The target was a DUF1033 family protein.

Target sequence: MFEIIYMKADYEPWWMFEDWEELIRTRKTFEDMQEATAYLNGLLEELRSKHQHEKTKKNCFYAFWSEDEKSFCEGCDEDLQLYHGVILMQAGVPTPYDSKGIE

Starting minibinder sequence: RIIARYLSELRKLPPEDAFDFARAGINRMLKLRGREFSPELREALREVRDRASRPGDIPAEEFVAFAERRLAPFANQ

Here is the predicted structure of the unmutated complex.
């Protein structure tokens, strides 16, 4: 079972701090890797079209952001960058994707 | 004990990730627990975060050593 997670947070998705699941906006599940990959690519393309910055880690974490999308953090005394995060997961574990079908 | 845990995680990271984790992890601690921290701890965290915003100024190893040294007095609190 594969999952595509979309989350919004004031940190990148790859840190997975202890409350990260509370920040999930959308969770889509798939039995088939190809269906999951198609959904993932469509989501990434949409986010890429809307935001000027992106970063990827381990081929399973993706972050997109716009510099003007920030939220003030009183405890930090600073505006924090907001990130649109995407995670590809298999059986609850972040799972690297390779479009060439390789290990 | 939150500071000791943070330093342990920082030590495990590849050098290229140390600066970003320092920023993100410190902001996380301040957001969730900042009201519980002494003014001295908050200032120390701010100093490390500020140094993390200038990754080209020092090597990652030197930055990690600085963060450990600056936060060590608070590791058992």
């Amino acid at each position: 079972m594969f999952e595509i997670i979309y989350m919004k947070a004031d940190y990148e998705p790859w840190w997975m701090f202890e409350d990260w699941e509370e920040l999930i906006r959308t969770r889509k599940t798939f039995e088939d890797m190809q269906e999951a990959t198609a959904y993932l690519n469509g989501l990434l393309e949409e986010l890429r079209s809307k935001h000027q910055h992106e970063k990827t880690k381990k081929n399973c974490f993706y972050a997109f952001w716009s510099e003007d999308e920030k939220s003030f953090c009183e405890g930090c005394d600073e505006d924090l960058q907001l990130y649109h995060g995407v995670i590809l997961m298999q059986a609850g574990v972040p799972t690297p994707y390779d479009s060439k079908g390789i290990e | 004990r939150i500071i000791a845990r943070y330093l342990s995680e920082l030590r495990k990271l590849p050098p290229e990730d140390a600066f970003d984790f320092a920023r993100a992890g410190i902001n996380r601690m301040l957001k969730l627990r900042g009201r519980e921290f002494s003014p001295e701890l908050r200032e120390a965290l701010r100093e490390v975060r500020d140094r993390a915003s200038r990754p080209g100024d020092i090597p990652a190893e030197e930055f990690v050593a600085f963060a450990e040294r600056r936060l060590a007095p608070f590791a058992n609190q």

Every structure described here, and every gain, loss or tie in binding, was computed rather than measured.

The first variant, L13F, changed a binder loop leucine that rested against target W15. The model predicted that the interface would remain about as strong. Phenylalanine lay against the same tryptophan, which suggested that either hydrophobic side chain could serve. The starting design remained the baseline.

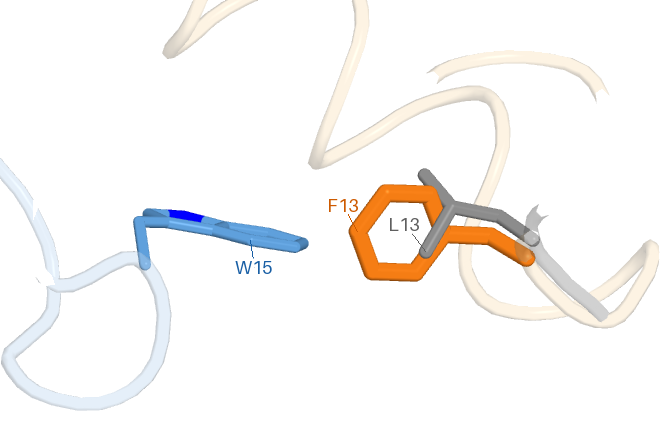
Binder mutation L13F is shown beside target W15, with the old side chain in gray, the new one in orange and the target in blue. In every panel, a dashed line is a polar contact in that particular model; the discussion ignores those that don't recur across predictions.

R35Y replaced an arginine in binder helix 2 that only grazed target E74. The predicted verdict on binding was no real change. Tyrosine found no lasting partner, and the original contact had probably been worth little. The baseline kept R35.

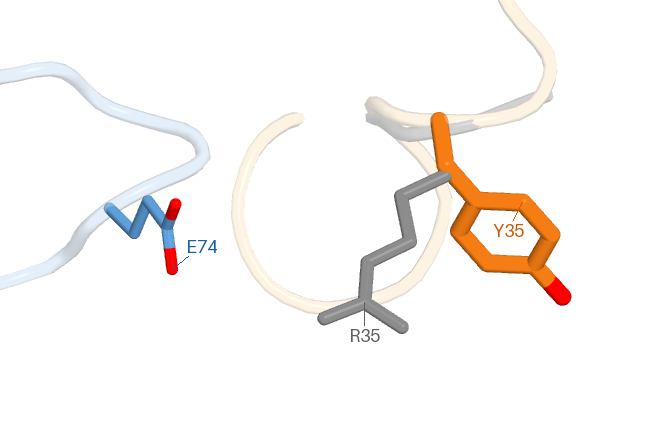
Binder mutation R35Y is shown with target E74.

K31M removed a helix 2 lysine that formed a salt bridge with target D10 and leaned on target C73. In this variant, binding was expected to decrease relative to the baseline. Methionine touched both residues but had no charge to pair with the aspartate. Packing alone apparently could not replace the salt bridge, and K31 stayed.

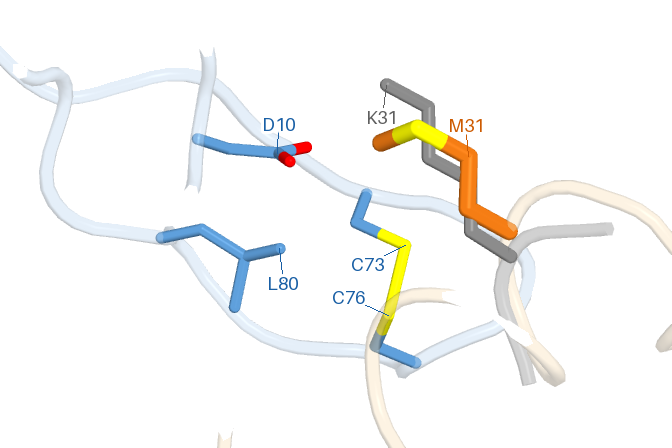
Binder mutation K31M is shown among target D10, C73, C76 and L80.

A24G took away a helix 2 methyl group that nestled against target W15 and F17. With this mutation, the modelled association deteriorated sharply. Glycine kept only a faint contact with F17. The likely cost was lost packing against the aromatic rings, perhaps compounded by glycine's tendency to destabilize helices.

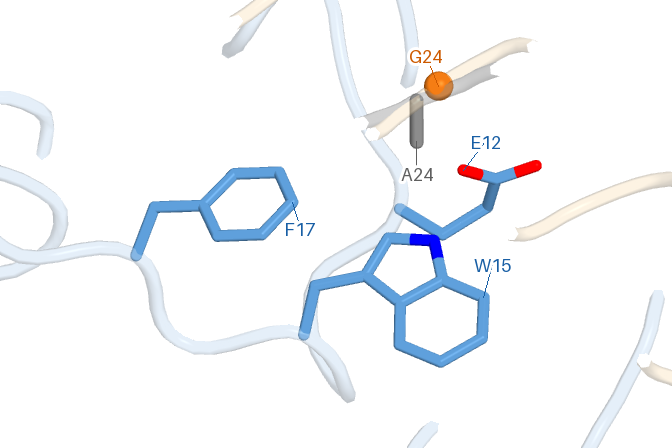
Binder mutation A24G is shown with target E12, W15 and F17.

A24W put the largest side chain in place of that same alanine, next to target W15 and F17. The model predicted a much weaker interface. It could not place this variant on the target with confidence, so no new contacts could be assigned. Together, the two substitutions suggested a space that needed filling but had no room for a bulky ring. A24 was retained.

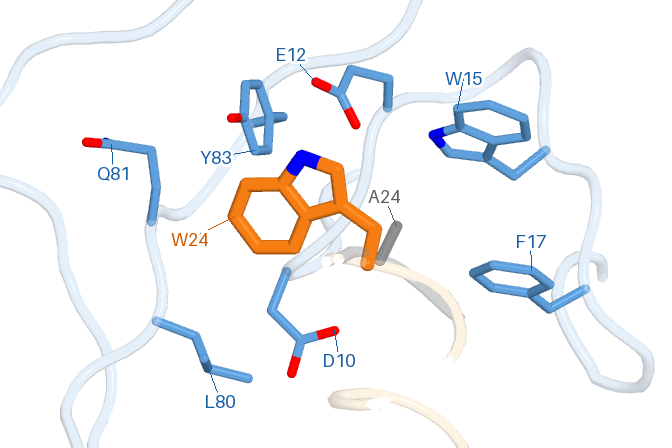
Binder mutation A24W is shown with target residues including E12, W15, F17 and Y83.

R35M returned to the helix 2 arginine that brushed target E74. The computed verdict was that binding held steady, and the baseline was unchanged. Methionine made no persistent contact, although binder R42 gained a hydrogen bond to the backbone of target G75. With both tyrosine and methionine tolerated, position 35 appeared to contribute little.

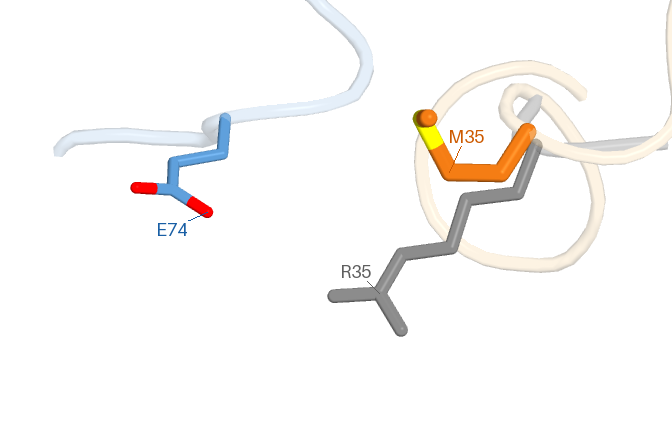
Binder mutation R35M is shown with target E74.

I58V shortened a binder loop residue that had no stable contact with the target. Binding of this variant was expected to stay level with the baseline. Valine did not engage the target either, so the missing carbon presumably went unnoticed at the interface. The mutation was not adopted.

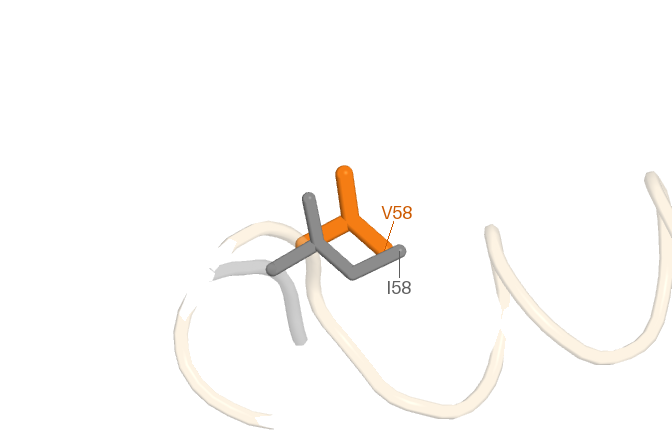
Binder mutation I58V is shown, with no target residue near enough to draw.

L30T altered a helix 2 leucine that lay against target C76. With threonine there, the predicted association weakened, and L30 stayed. Threonine still reached C76, and binder K31 added packing against target D10. However, binder N27 lost its contact with C76, and binder R49 lost its hydrogen bond to that residue's backbone. The shorter, more polar side chain may have supported this patch less well.

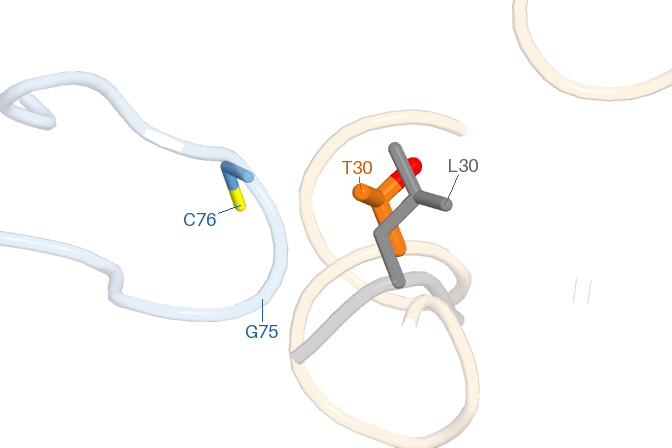
Binder mutation L30T is shown with target G75 and C76.

N27I exchanged a helix 2 asparagine that touched target C76 and L80 for a branched hydrophobic residue. The model rated the interface about equal to the baseline's, and N27 was kept. Isoleucine retained only the L80 contact. Binder D20 and K31 gained packing against target W15 and D10, respectively, while binder A24 lost target F17 and binder R49 lost its hydrogen bond to C76. These gains and losses may have cancelled.

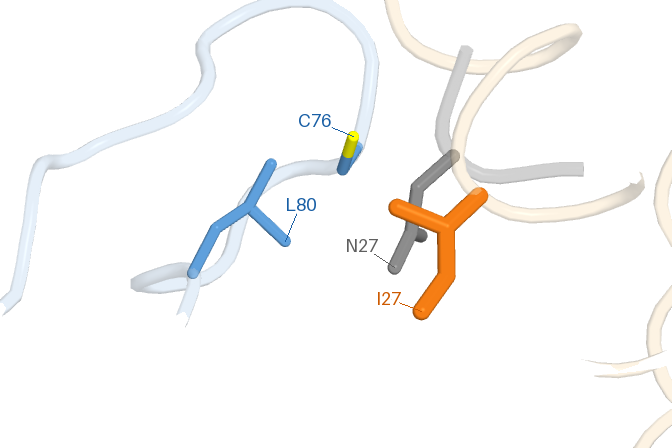
Binder mutation N27I is shown with target C76 and L80.

A72S added a hydroxyl to a helix 4 alanine with no regular partner on the target. The verdict on predicted binding was neutral. Serine likewise stayed out of the interface, which probably explained the tie, and the baseline stood.

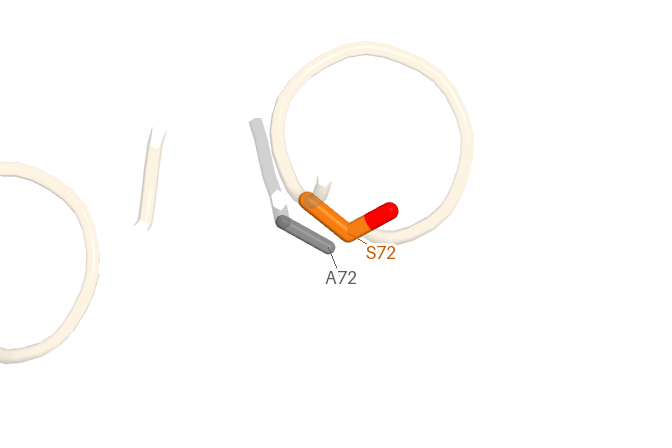
Binder mutation A72S is shown, with no target residue within drawing range.

R28Q replaced a helix 2 arginine that lay against target Y11 and F17 and formed a salt bridge with target D19. In this variant, binding was expected to increase over the baseline. Glutamine preserved both aromatic contacts and hydrogen-bonded to D19, while binder K31 gained packing against target D10. The contacts did not fully explain why giving up a salt bridge helped. Possibly the shorter, neutral side chain cost less to immobilize and shield from water beside the rings. R28Q became part of the baseline.

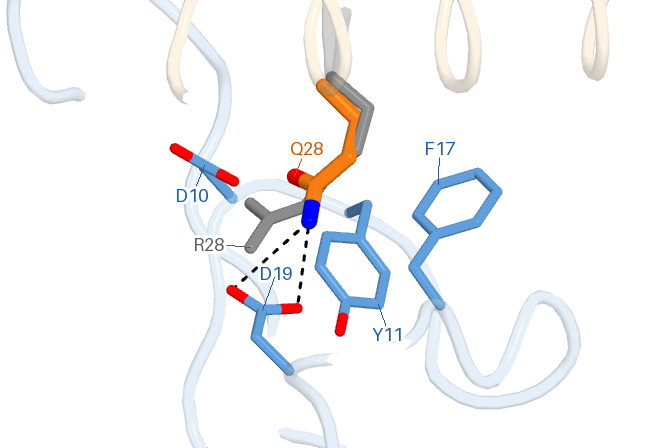
Binder mutation R28Q is shown with target D10, Y11, F17 and D19.

L30Q, made on the R28Q baseline, revisited the helix 2 leucine beside target C76. With this mutation, the computed association declined. Glutamine still touched C76, and binder K31 gained a salt bridge to target D19, but binder R49 again lost its hydrogen bond to the C76 backbone. Two polar replacements had now fared alike, suggesting that this spot preferred a hydrophobic side chain. Leucine was kept.

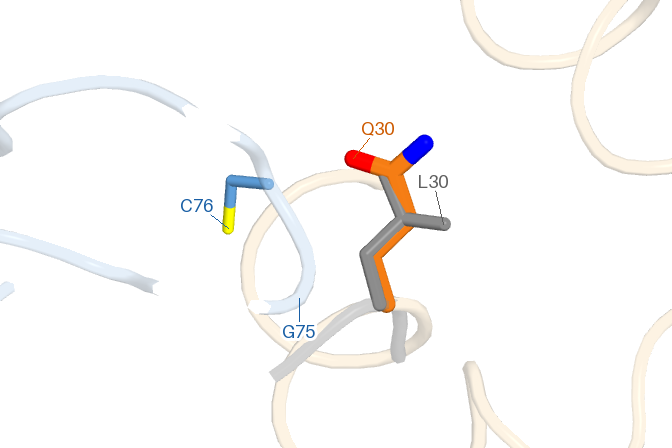
Binder mutation L30Q is shown with target G75 and C76.

R42K swapped one positive residue for another in helix 3, where arginine only skimmed target G75. The model predicted an interface of about the same strength. Lysine held no steady contact, consistent with a peripheral position, and the mutation was not carried forward.

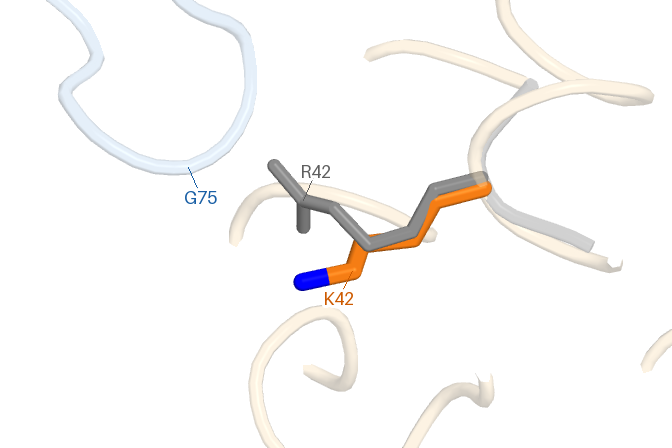
Binder mutation R42K is shown with target G75.

N27M lengthened the helix 2 side chain that sat against target C76 and L80. The predicted verdict was weaker binding, so N27 stayed. Methionine touched both residues and also target E78. Binder D20 gained packing against target W15, and binder K31 a salt bridge to target D19, while binder R49 lost its hydrogen bond to C76. N27I had lost that bond too without a net penalty, so the cause remained unclear. A longer list of contacts did not guarantee a better prediction.

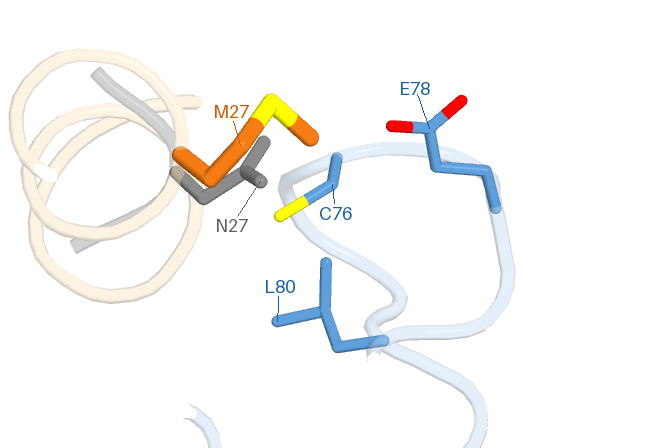
Binder mutation N27M is shown with target C76, E78 and L80.

R49D reversed the charge of a helix 3 arginine that hydrogen-bonded to the backbone of target C76 and formed a salt bridge with target E78. Binding of this variant was expected to fall far below the baseline. Aspartate made neither interaction and placed a negative charge near E78. The salt bridge from binder R23 to target E12 also disappeared. Repulsion on top of lost attraction probably accounted for the size of the drop, and R49 was retained.

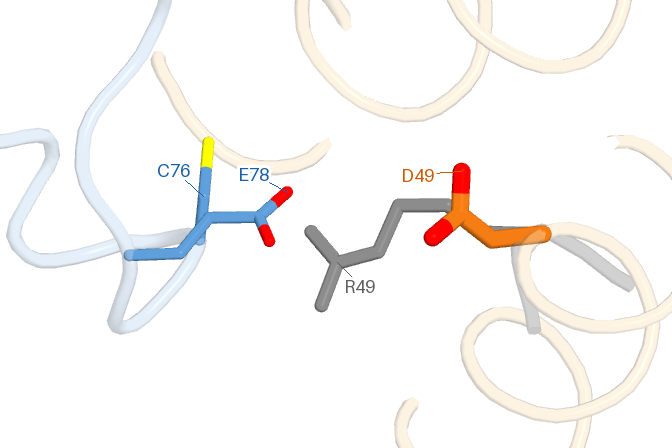
Binder mutation R49D is shown with target C76 and E78.

E9R reversed the charge of a helix 1 glutamate that had no lasting contact with the target. With this mutation, the modelled association improved. Arginine lay against target W15 and donated a hydrogen bond to its backbone. Its length and donor groups probably allowed contacts that glutamate could not make, and its charge may have suited the largely acidic site. E9R joined R28Q in the baseline.

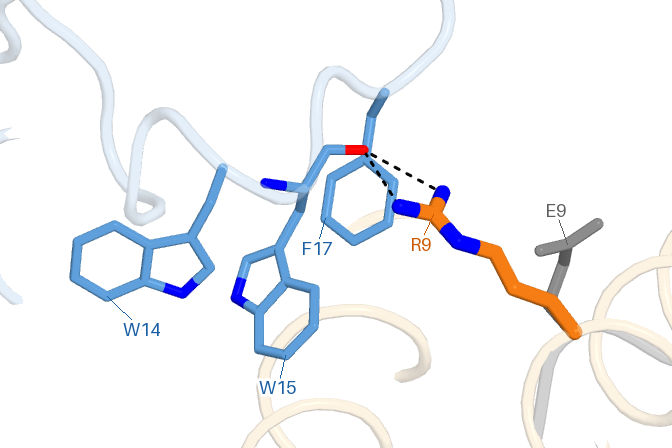
Binder mutation E9R is shown with target W14, W15 and F17.

F21M, made on the E9R/R28Q baseline, removed a helix 2 aromatic ring that pressed against target W15 and F17. The model predicted a weaker interface. Methionine reached the same residues, so the difference probably lay in the quality of the packing, with a flat, rigid ring fitting its aromatic neighbours better than a flexible chain. F21 stayed.

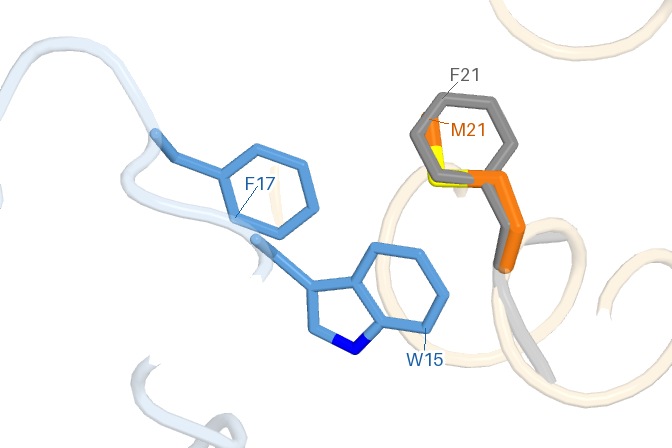
Binder mutation F21M is shown with target W15 and F17.

R33Y changed a helix 2 arginine with no persistent partner on the target. The computed verdict was that binding worsened. Tyrosine packed against target E18 and hydrogen-bonded to it, but binder D20 lost its salt bridge to target K55. That loss, or the removal of a positive charge near an acidic surface, may have outweighed the new contact. The baseline kept R33.

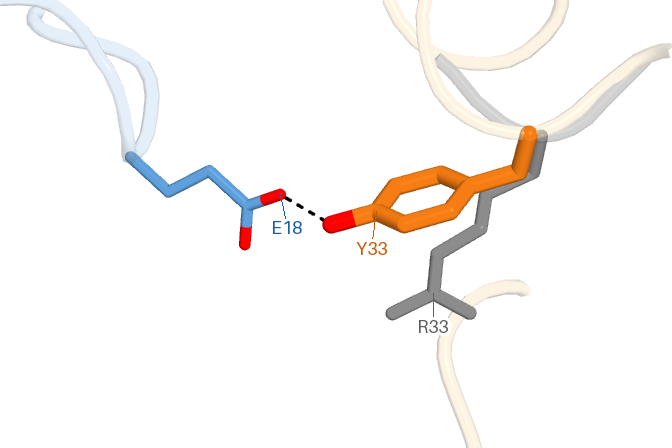
Binder mutation R33Y is shown with target E18.

R49H replaced the helix 3 arginine that, in this baseline, hydrogen-bonded to the backbone of target C76 and both packed and paired its charge with target E78. In this variant, binding was expected to decrease. Histidine scarcely reached E78. Binder R46 took over the bond to C76, but the salt bridges from binder D20 to target K55 and from binder R23 to target E12 were lost. Short and mostly neutral, histidine apparently could not stand in for arginine, though it avoided aspartate's repulsion. R49 was kept.

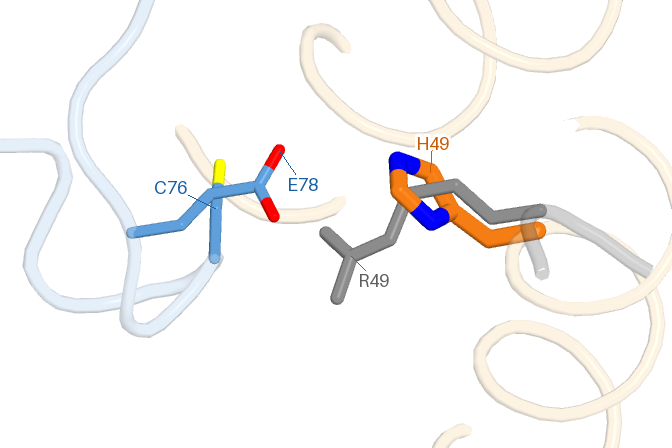
Binder mutation R49H is shown with target C76 and E78.

The best design overall was E9R/R28Q. It was predicted to bind far better than the starting minibinder, and its interface was modelled with confidence.

Final sequence: RIIARYLSRLRKLPPEDAFDFARAGINQMLKLRGREFSPELREALREVRDRASRPGDIPAEEFVAFAERRLAPFANQ

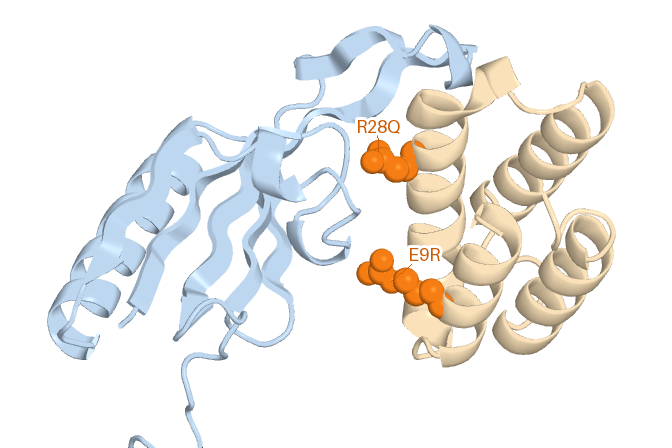
The whole final complex is shown with the target in pale blue, the binder in pale orange and the side chains changed by E9R/R28Q as orange spheres.

For this target, the predictions favored close packing around its W15 and F17. On the binder, that meant an aromatic ring at position 21, a small alanine at 24, and leucine or phenylalanine at 13, with an arginine at 9 reaching W15 and its backbone. Glutamine was preferred to arginine at binder position 28, against target Y11, F17 and D19. Near target C76 and L80, the binder did best with leucine at 30 and asparagine or isoleucine at 27.

The predictions also favored long, positive side chains facing the target's acidic residues, notably binder R49 at target E78 and binder K31 at target D10. In the final model, binder R5, D17, D20 and R23 formed further salt bridges with target E18, K57, K55 and E12, respectively, although none of these positions was varied.

The most strongly disfavored binder changes were glycine or tryptophan at 24 and aspartate at 49. The predictions also argued against histidine at 49, polar residues at 30, methionine at 21, 27 or 31, and tyrosine at 33, while the mutations tried at 35, 42, 58 and 72 made little difference.